The starting design was an antibody Fv directed at a regulatory phage Cox family protein from Aliamphritea. All structures and binding outcomes described here were computed, not measured.

Target: MSATVTTLDTLKKVAVPIMRPCKFAELTGVSESTIRGMLDREELPAVQLGQTGKGKRPTRYINIVALYELCEKESASWTS

Starting design: VH: EVQLVESGGGLVQPGRSLRLSCTTSGFTLSKYIISWFRQAPGKGLEWVGFIDTKANGYTAEYAAFVKGRFTISRDDSRSIAYLQMTSLKPEDTAVYYCSREDVYYYEIEYWGQGTLVTVSS VL: DILMTQTPLSLSVTPGQPASISCKSSQSLVDSNGNTFLYWYLQKPGQSPQLLIYEASFRASGVPERFSGSGSGTDFTLKIRRVEAEDVGVYYCMQSFTPLDTFGQGTKVEIK

Computed backbone of the complex, before any changes:
Amino acid sequence: MSATVTTLDTLKKVAVPIMRPCKFAELTGVSESTIRGMLDREELPAVQLGQTGKGKRPTRYINIVALYELCEKESASWTS
Amino acid sequence: EVQLVESGGGLVQPGRSLRLSCTTSGFTLSKYIISWFRQAPGKGLEWVGFIDTKANGYTAEYAAFVKGRFTISRDDSRSIAYLQMTSLKPEDTAVYYCSREDVYYYEIEYWGQGTLVTVSS
Amino acid sequence: DILMTQTPLSLSVTPGQPASISCKSSQSLVDSNGNTFLYWYLQKPGQSPQLLIYEASFRASGVPERFSGSGSGTDFTLKIRRVEAEDVGVYYCMQSFTPLDTFGQGTKVEIK
């Protein structure tokens, strides 16, 4: 365990853990149709929250935490 | 280019059966709910039923007026969904639409062009 | 079933003037996470329905800014700031709070 806090660790403390596809498109500048395609192909991580049961609809979100972890892993390959 | 195309509509006698097909392209069918709607001539839109995604066990739900007579199924490997209609009544005369319902907002952005089913003697 | 009631059922508008359509549901369409399951569709003559508004207030892709949705709970409104000739057709509200989707009766919008 490093004694230093990475920039990514700091960003995770202030980032929201989940996001709706429309908000993600707004913040990134990527079209919502592109975002939906990436979700369909599992190129963006998703998470399901809320109750599942008769007459209830669970809600899916983009998993921002998992996305940060993916980005962190990819960043390491540029510094090797 | 998301597309849904209904087929199999036509003239059929009361009491008979008919199967509609919904051929899809431009998206991964297994990730979406397929919903069927209908519209009688000169009338409003009416929900018929849906079939859920693979992740949710392909469960289906139906409107009360078609329950027990209509069955929705899907073949994700062929990118096609079906509406099997039995014991057809004159009141079932309508344009039938299939549609893609997402699992994030449960919105229905894409609809087929519809296929007309006429139930008449 | 959730009953959806639209008013008015018919609306004649002078081009360039605003239009407003009301939709009331028989129960709240807001879930415990704060999501609102209210949608607006336009069906132009001879066409399939097209999505205008999702979650009561968000415009679908490609929908002009003159369309806006508002409301919460059981009372919802679709507004067209300046009606254009291409806006004629029947407008429907729909709920998907339960898997048993239901529509309002429709509001026919015509140019006067």

Numbering is sequential along each chain. Antibody residues are marked HC (heavy chain) or LC (light chain), and unmarked residues belong to the target.

The HC CDR3 loop lay across target Arg20, Pro21, Cys22, Leu39, Arg60 and Tyr61, with acidic side chains reaching Arg36 and Arg57. HC CDR1 met Asp40 and Glu42, while the light chain contacted Arg20 and the loop around Arg57.

## Design 1: HC 105

HC Tyr105Leu replaced a ring that packed against Arg20, Pro21 and Cys22 and hydrogen-bonded to the Cys22 backbone. The design was predicted to bind much more weakly, and the model could not place it reliably. Leucine lacks both the flat ring and the hydroxyl, either of which may have mattered.

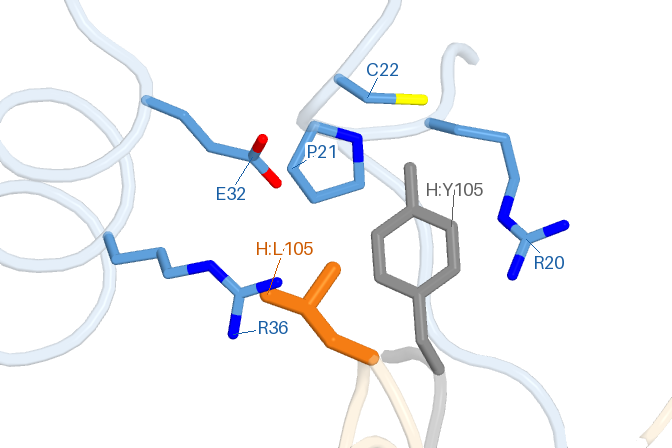
HC Tyr105Leu overlaid on the earlier pose near Arg20, Pro21 and Cys22, with the old side chain gray, the new orange and target residues blue. Only one of the repeated predictions is pictured each time, with dashes for its possible hydrogen bonds; the text goes by what most predictions agree on, which may be fewer bonds.

## Design 2: HC 32, HC 106 and LC 35

HC Tyr32Asn/HC Tyr106Val/LC Asn35Leu changed residues that hydrogen-bonded to Asp40, the Pro58 backbone and Arg20, respectively. The combination came out behind the starting design in the prediction. Its pose was uncertain, though valine and leucine side chains cannot supply such bonds.

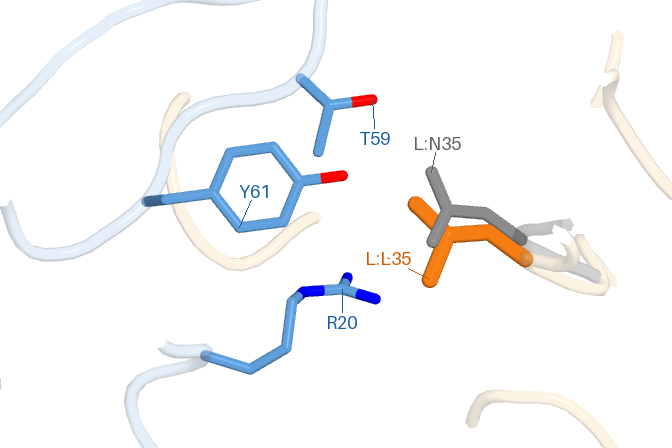
LC Asn35Leu overlaid on the earlier pose beside Arg20, Thr59 and Tyr61.

## Design 3: LC 101

LC Asp101Thr removed a salt bridge to Arg57. Predicted binding stayed about the same, and the starting design was retained. Threonine only grazed Arg57, and LC Ser96 lost a hydrogen bond to it. The bridge seemed dispensable here, perhaps because HC Glu101 also paired with that arginine.

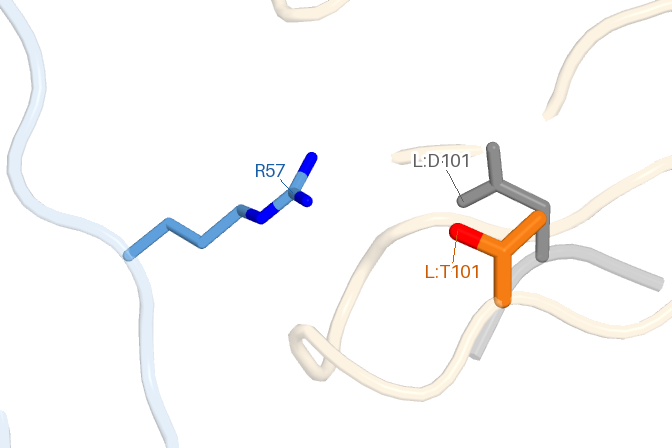
LC Asp101Thr beside Arg57.

## Design 4: HC 103, LC 55 and LC 96

HC Val103Met/LC Glu55Tyr/LC Ser96Thr altered packing on Arg60, a salt bridge to Arg20 and hydrogen bonding to Arg57. By the model, this design was far less likely to bind. No dependable pose emerged, and losing the charge opposite Arg20 was only one possible cause.

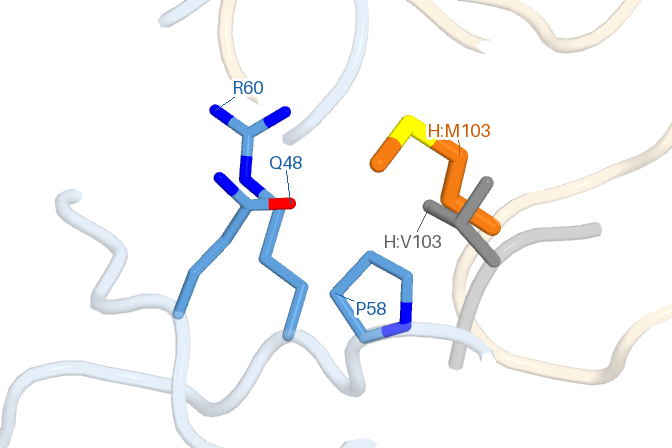
HC Val103Met with Gln48, Pro58 and Arg60.

## Design 5: HC 102

HC Asp102Trp put a large aromatic residue in place of a salt bridge to Arg36. It was predicted to bind more tightly and became the best design so far. Tryptophan packed against Pro21, Arg36 and Leu39 and hydrogen-bonded to Asp40, while HC Glu109 picked up a bridge to Arg36. The indole probably paid off by covering nonpolar helical surface while other acids balanced the arginine.

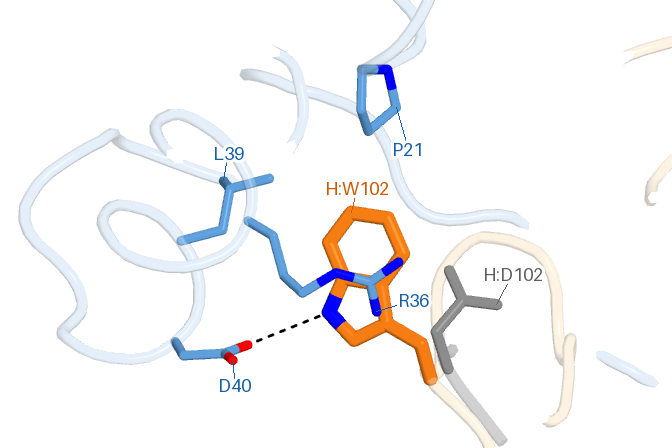
HC Asp102Trp among Pro21, Arg36, Leu39 and Asp40.

## Design 6: HC 105

HC Tyr105Trp enlarged the ring lying on Arg20, Pro21 and Cys22. This was a much poorer predicted binder than design 5, with no reliable placement. Together with the leucine result, it suggested that the site needed tyrosine's particular shape or hydroxyl.

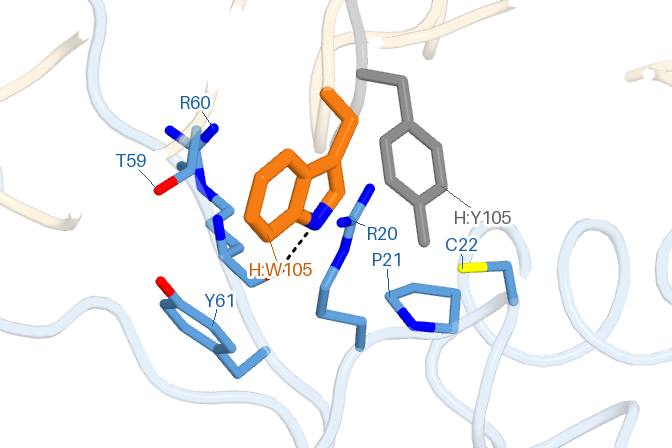
HC Tyr105Trp with Arg20, Pro21, Cys22 and Tyr61.

## Design 7: HC 32, HC 105 and LC 58

HC Tyr32Ala/HC Tyr105Asn/LC Phe58Tyr changed a ring contacting Asp40 and both rings packing on Cys22. The set was predicted to impair binding. LC Tyr58 still met Cys22, but HC Ala32 had no lasting contact and HC Asn105 merely brushed Arg36. Lost aromatic packing was the likely cost.

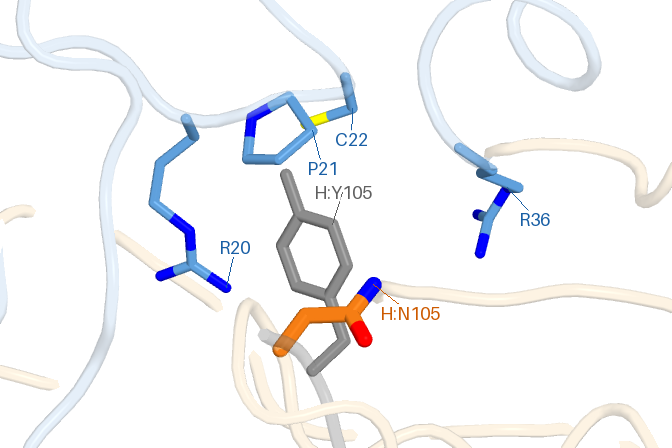
HC Tyr105Asn near Arg20, Pro21, Cys22 and Arg36.

## Design 8: HC 100, HC 109 and LC 54

HC Arg100Tyr/HC Glu109Pro/LC Tyr54Asp replaced a positive charge near Arg36, a salt bridge to it and a hydrogen bond to Glu32. The design fell far behind in the prediction, and its pose was unresolved. Proline may have distorted the loop, or aspartate may have repelled Glu32.

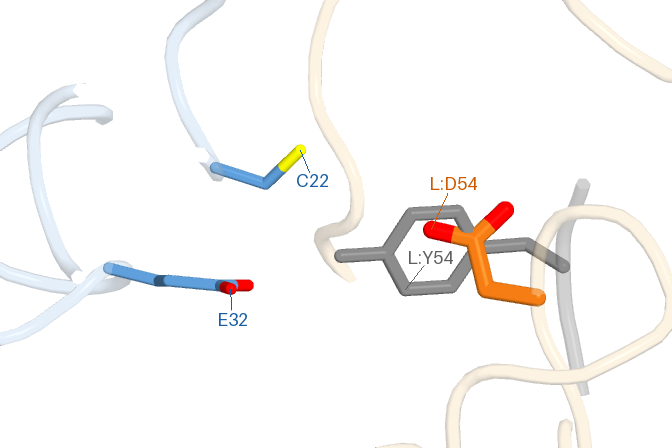
LC Tyr54Asp overlaid on the earlier pose near Cys22 and Glu32.

## Design 9: HC 103

HC Val103Asp introduced an acid where valine packed on Arg60 and bonded to it through the backbone. It was predicted to bind more weakly than design 5. Aspartate gained a salt bridge to Arg60 and a hydrogen bond to Gln48, but HC Tyr106 lost its bond to Arg60 and LC Asn33 its bond to Thr59. These losses may have outweighed the gains.

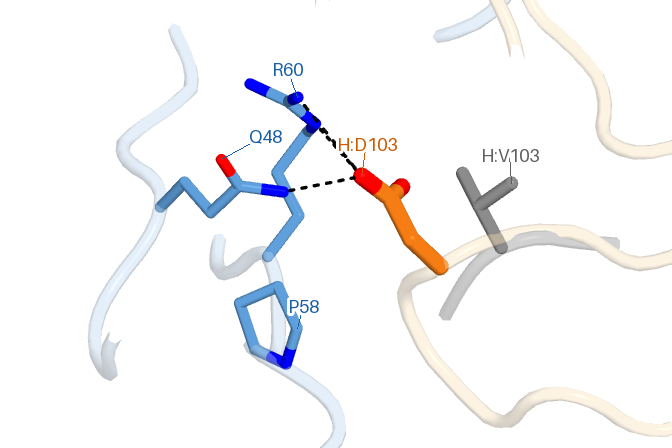
HC Val103Asp beside Gln48, Pro58 and Arg60.

## Design 10: HC 103, LC 31 and LC 96

HC Val103Asp/LC Asp31Met/LC Ser96Ala combined the same substitution at Arg60 with changes to an acid grazing Thr59 and a serine hydrogen-bonded to Arg57. This design came out ahead of design 5 in the prediction and was carried forward.

HC Asp103 again engaged Gln48 and Arg60, LC Met31 brushed Arg57, and LC Ala96 kept the backbone bond to it. HC Thr28 gained hydrogen bonding to Asp40. Since the aspartate alone had been unfavorable, one or both LC substitutions apparently tipped the balance, though the contacts did not show how.

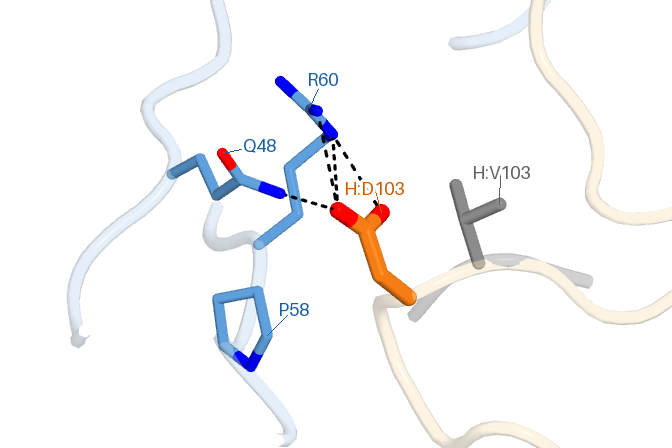
HC Val103Asp with Gln48, Pro58 and Arg60.

## Design 11: HC 109

HC Glu109Asp shortened an acid that by now only skimmed Arg36. Predicted binding was essentially unchanged, so design 10 stayed. Aspartate bridged to Arg36, but HC Thr28 and HC Trp102 lost contact with Asp40, possibly an even trade.

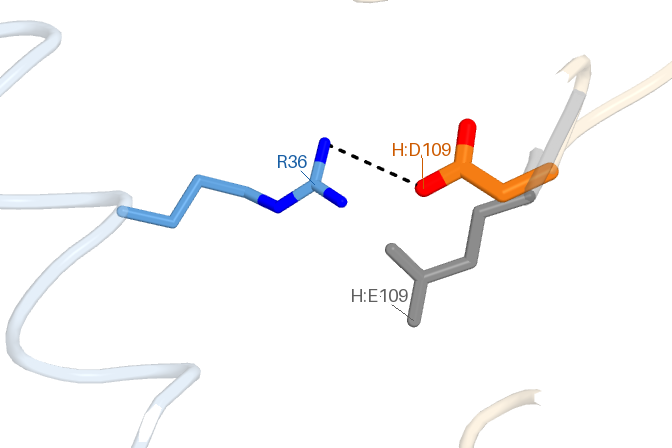
HC Glu109Asp beside Arg36.

## Design 12: HC 105, LC 55 and LC 58

HC Tyr105Arg/LC Glu55Trp/LC Phe58Trp changed both rings on Cys22 and the acid paired with Arg20. The model rated this design much less likely to bind and gave no trustworthy pose. Adding positive charge while removing negative charge probably suited this arginine-flanked patch poorly.

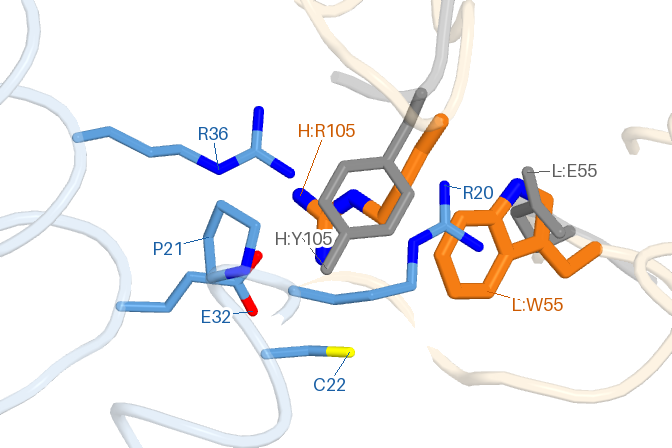
HC Tyr105Arg and LC Glu55Trp overlaid on the earlier pose near Arg20, Cys22 and Arg36.

## Design 13: HC 28, HC 104 and HC 109

HC Thr28Arg/HC Tyr104Asp/HC Glu109Asp altered a hydrogen-bond partner of Asp40, a ring packed among Pro21, Leu39, Arg60 and Tyr61, and the acid skimming Arg36. Binding was predicted to be far weaker, and the pose was uncertain. Putting a charge into the ring's largely nonpolar site was a plausible cause, though not tested alone.

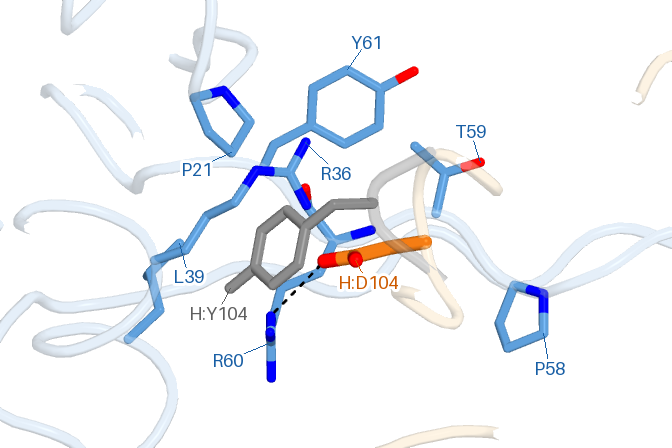
HC Tyr104Asp with Pro21, Leu39, Arg60 and Tyr61.

## Design 14: HC 50, HC 101 and HC 109

HC Phe50Ser/HC Glu101Ile/HC Glu109Asp changed a residue without steady target contact, a salt-bridge partner of Arg57 and the acid near Arg36. The result was a better predicted binder than design 10 and became the best design so far.

HC Asp109 bridged to Arg36, HC Ile101 scarcely reached Arg57, and HC Ser50 stayed off the target. HC Thr59 gained packing on Lys54. Because HC Glu109Asp alone had been neutral, one or both of the others probably contributed, perhaps by reshaping the loops.

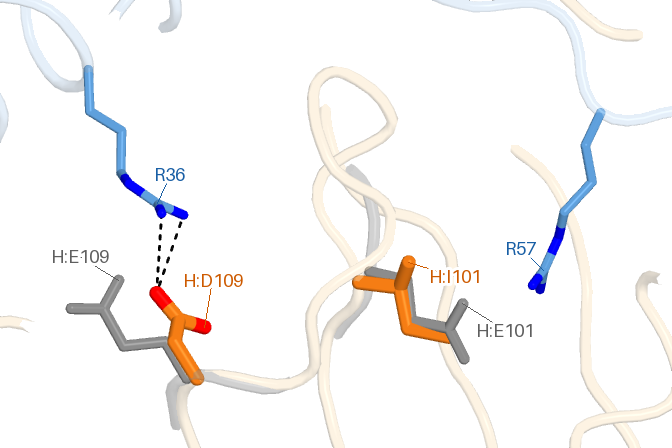
HC Glu109Asp and HC Glu101Ile with Arg36 and Arg57.

## Design 15: HC 31, HC 102 and LC 101

HC Lys31Glu/HC Trp102Ser/LC Asp101Ala replaced salt-bridge partners of Glu42 and Arg57, along with the indole on Pro21, Arg36 and Leu39. These substitutions were predicted to impair binding relative to design 14. HC Glu31 paired with Arg60 instead, HC Ser102 barely reached Arg36, and LC Ala101 lost contact. The new bridge apparently could not offset the combined losses.

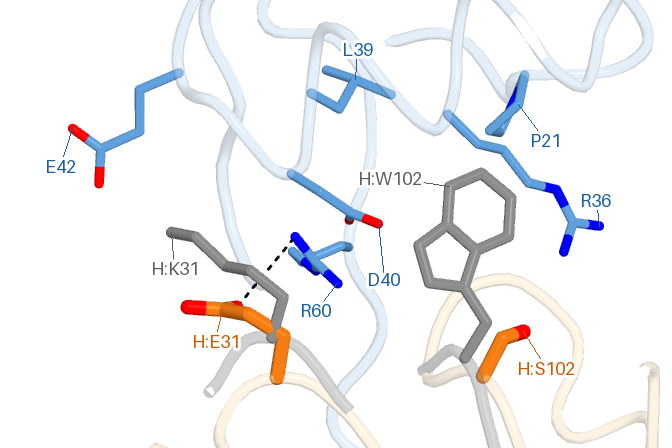
HC Trp102Ser and HC Lys31Glu with Pro21, Arg36, Leu39, Glu42 and Arg60.

## Design 16: HC 106, LC 99 and LC 101

HC Tyr106Phe/LC Pro99Asn/LC Asp101Gln changed residues surrounding Arg57: a tyrosine bonded to the Pro58 backbone, a proline also packed on Gly55, and a bridging acid. The design came out far behind in the prediction. HC Phe106 kept only its Arg57 packing, LC Asn99 made marginal contact, and LC Gln101 none that persisted. With HC Glu101 already gone, this target loop probably had too little holding it.

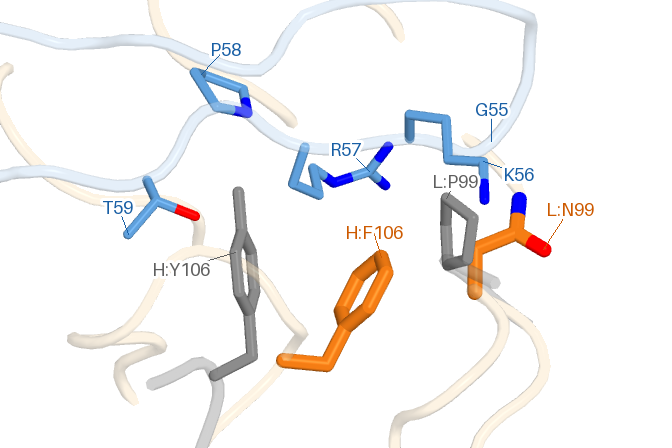
HC Tyr106Phe and LC Pro99Asn along Gly55, Arg57 and Pro58.

## Design 17: HC 59, HC 104 and HC 106

HC Thr59Val/HC Tyr104Phe/HC Tyr106Asn altered contacts with Lys54, the Leu39 patch, and Arg57 and Pro58, respectively. This was a poorer predicted binder. HC Phe104 remained well packed but lost the backbone bond to Arg20, HC Val59 left Lys54, and HC Asn106 bonded to Thr59 instead of Pro58. The HC Lys31 bridge to Glu42 also disappeared, so the cost may have been spread out.

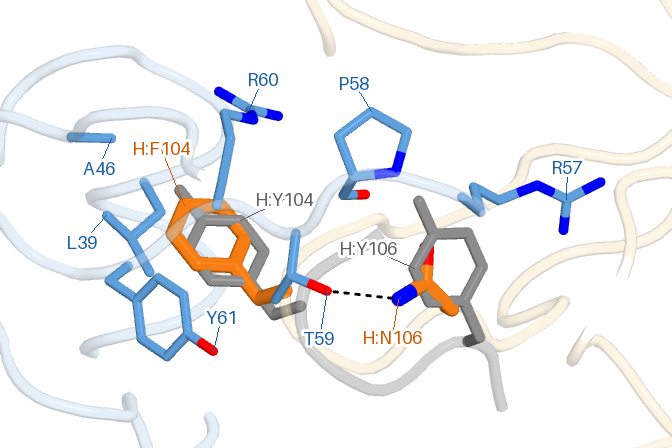
HC Tyr104Phe and HC Tyr106Asn near Leu39, Arg57, Pro58, Thr59 and Tyr61.

## Design 18: HC 103, HC 106 and HC 107

HC Asp103Gly/HC Tyr106Asp/HC Glu107Gln removed salt bridges to Arg60 and Arg36 and the ring on Arg57 and Pro58. By the model, binding became far less likely, with no settled pose. Glycine's flexibility may have compounded those losses.

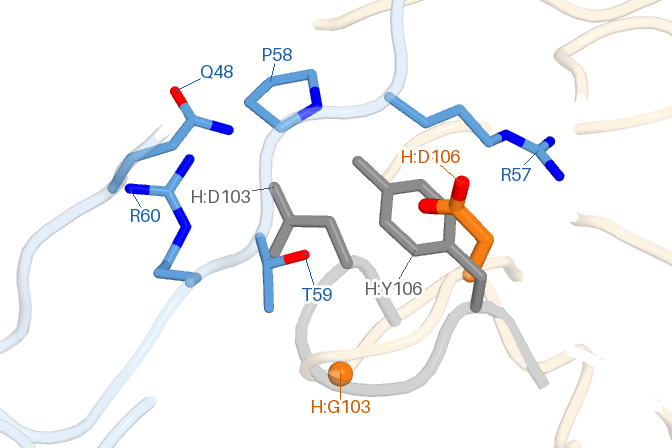
HC Tyr106Asp and HC Asp103Gly overlaid on the earlier pose near Gln48, Arg57, Pro58 and Arg60.

## What the predictions favor

Design 14 was the best overall, predicted to bind much more tightly than the start, with a confidently modelled interface. It carried HC Phe50Ser/Glu101Ile/Asp102Trp/Val103Asp/Glu109Asp and LC Asp31Met/Ser96Ala.

Final design: VH: EVQLVESGGGLVQPGRSLRLSCTTSGFTLSKYIISWFRQAPGKGLEWVGSIDTKANGYTAEYAAFVKGRFTISRDDSRSIAYLQMTSLKPEDTAVYYCSRIWDYYYEIDYWGQGTLVTVSS VL: DILMTQTPLSLSVTPGQPASISCKSSQSLVMSNGNTFLYWYLQKPGQSPQLLIYEASFRASGVPERFSGSGSGTDFTLKIRRVEAEDVGVYYCMQAFTPLDTFGQGTKVEIK

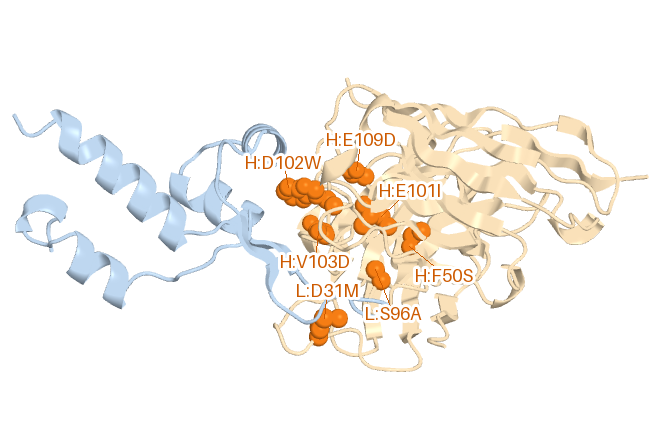
The whole final complex, with the target pale blue, the binder pale orange and side chains differing from the start as orange spheres.

The predictions favor an aromatic HC CDR3 over the patch formed by Pro21, Cys22 and Leu39. The clearest preferences, seen in single substitutions, are tryptophan at HC 102 and tyrosine at HC 105. Tyrosines at HC 104 and HC 106 also appear worth keeping, although they were changed only in combinations.

Around this core, the favored design places acids opposite arginines: HC 107 and HC 109 at Arg36, HC 103 at Arg60, LC 55 at Arg20 and LC 101 at Arg57. An extra salt bridge does not guarantee a predicted gain, and HC Asp103 came out ahead only alongside LC substitutions. The predictions argue against shrinking the central rings, replacing HC Tyr105 even with a larger ring, or stripping several contacts from Arg20 or Arg57 at once.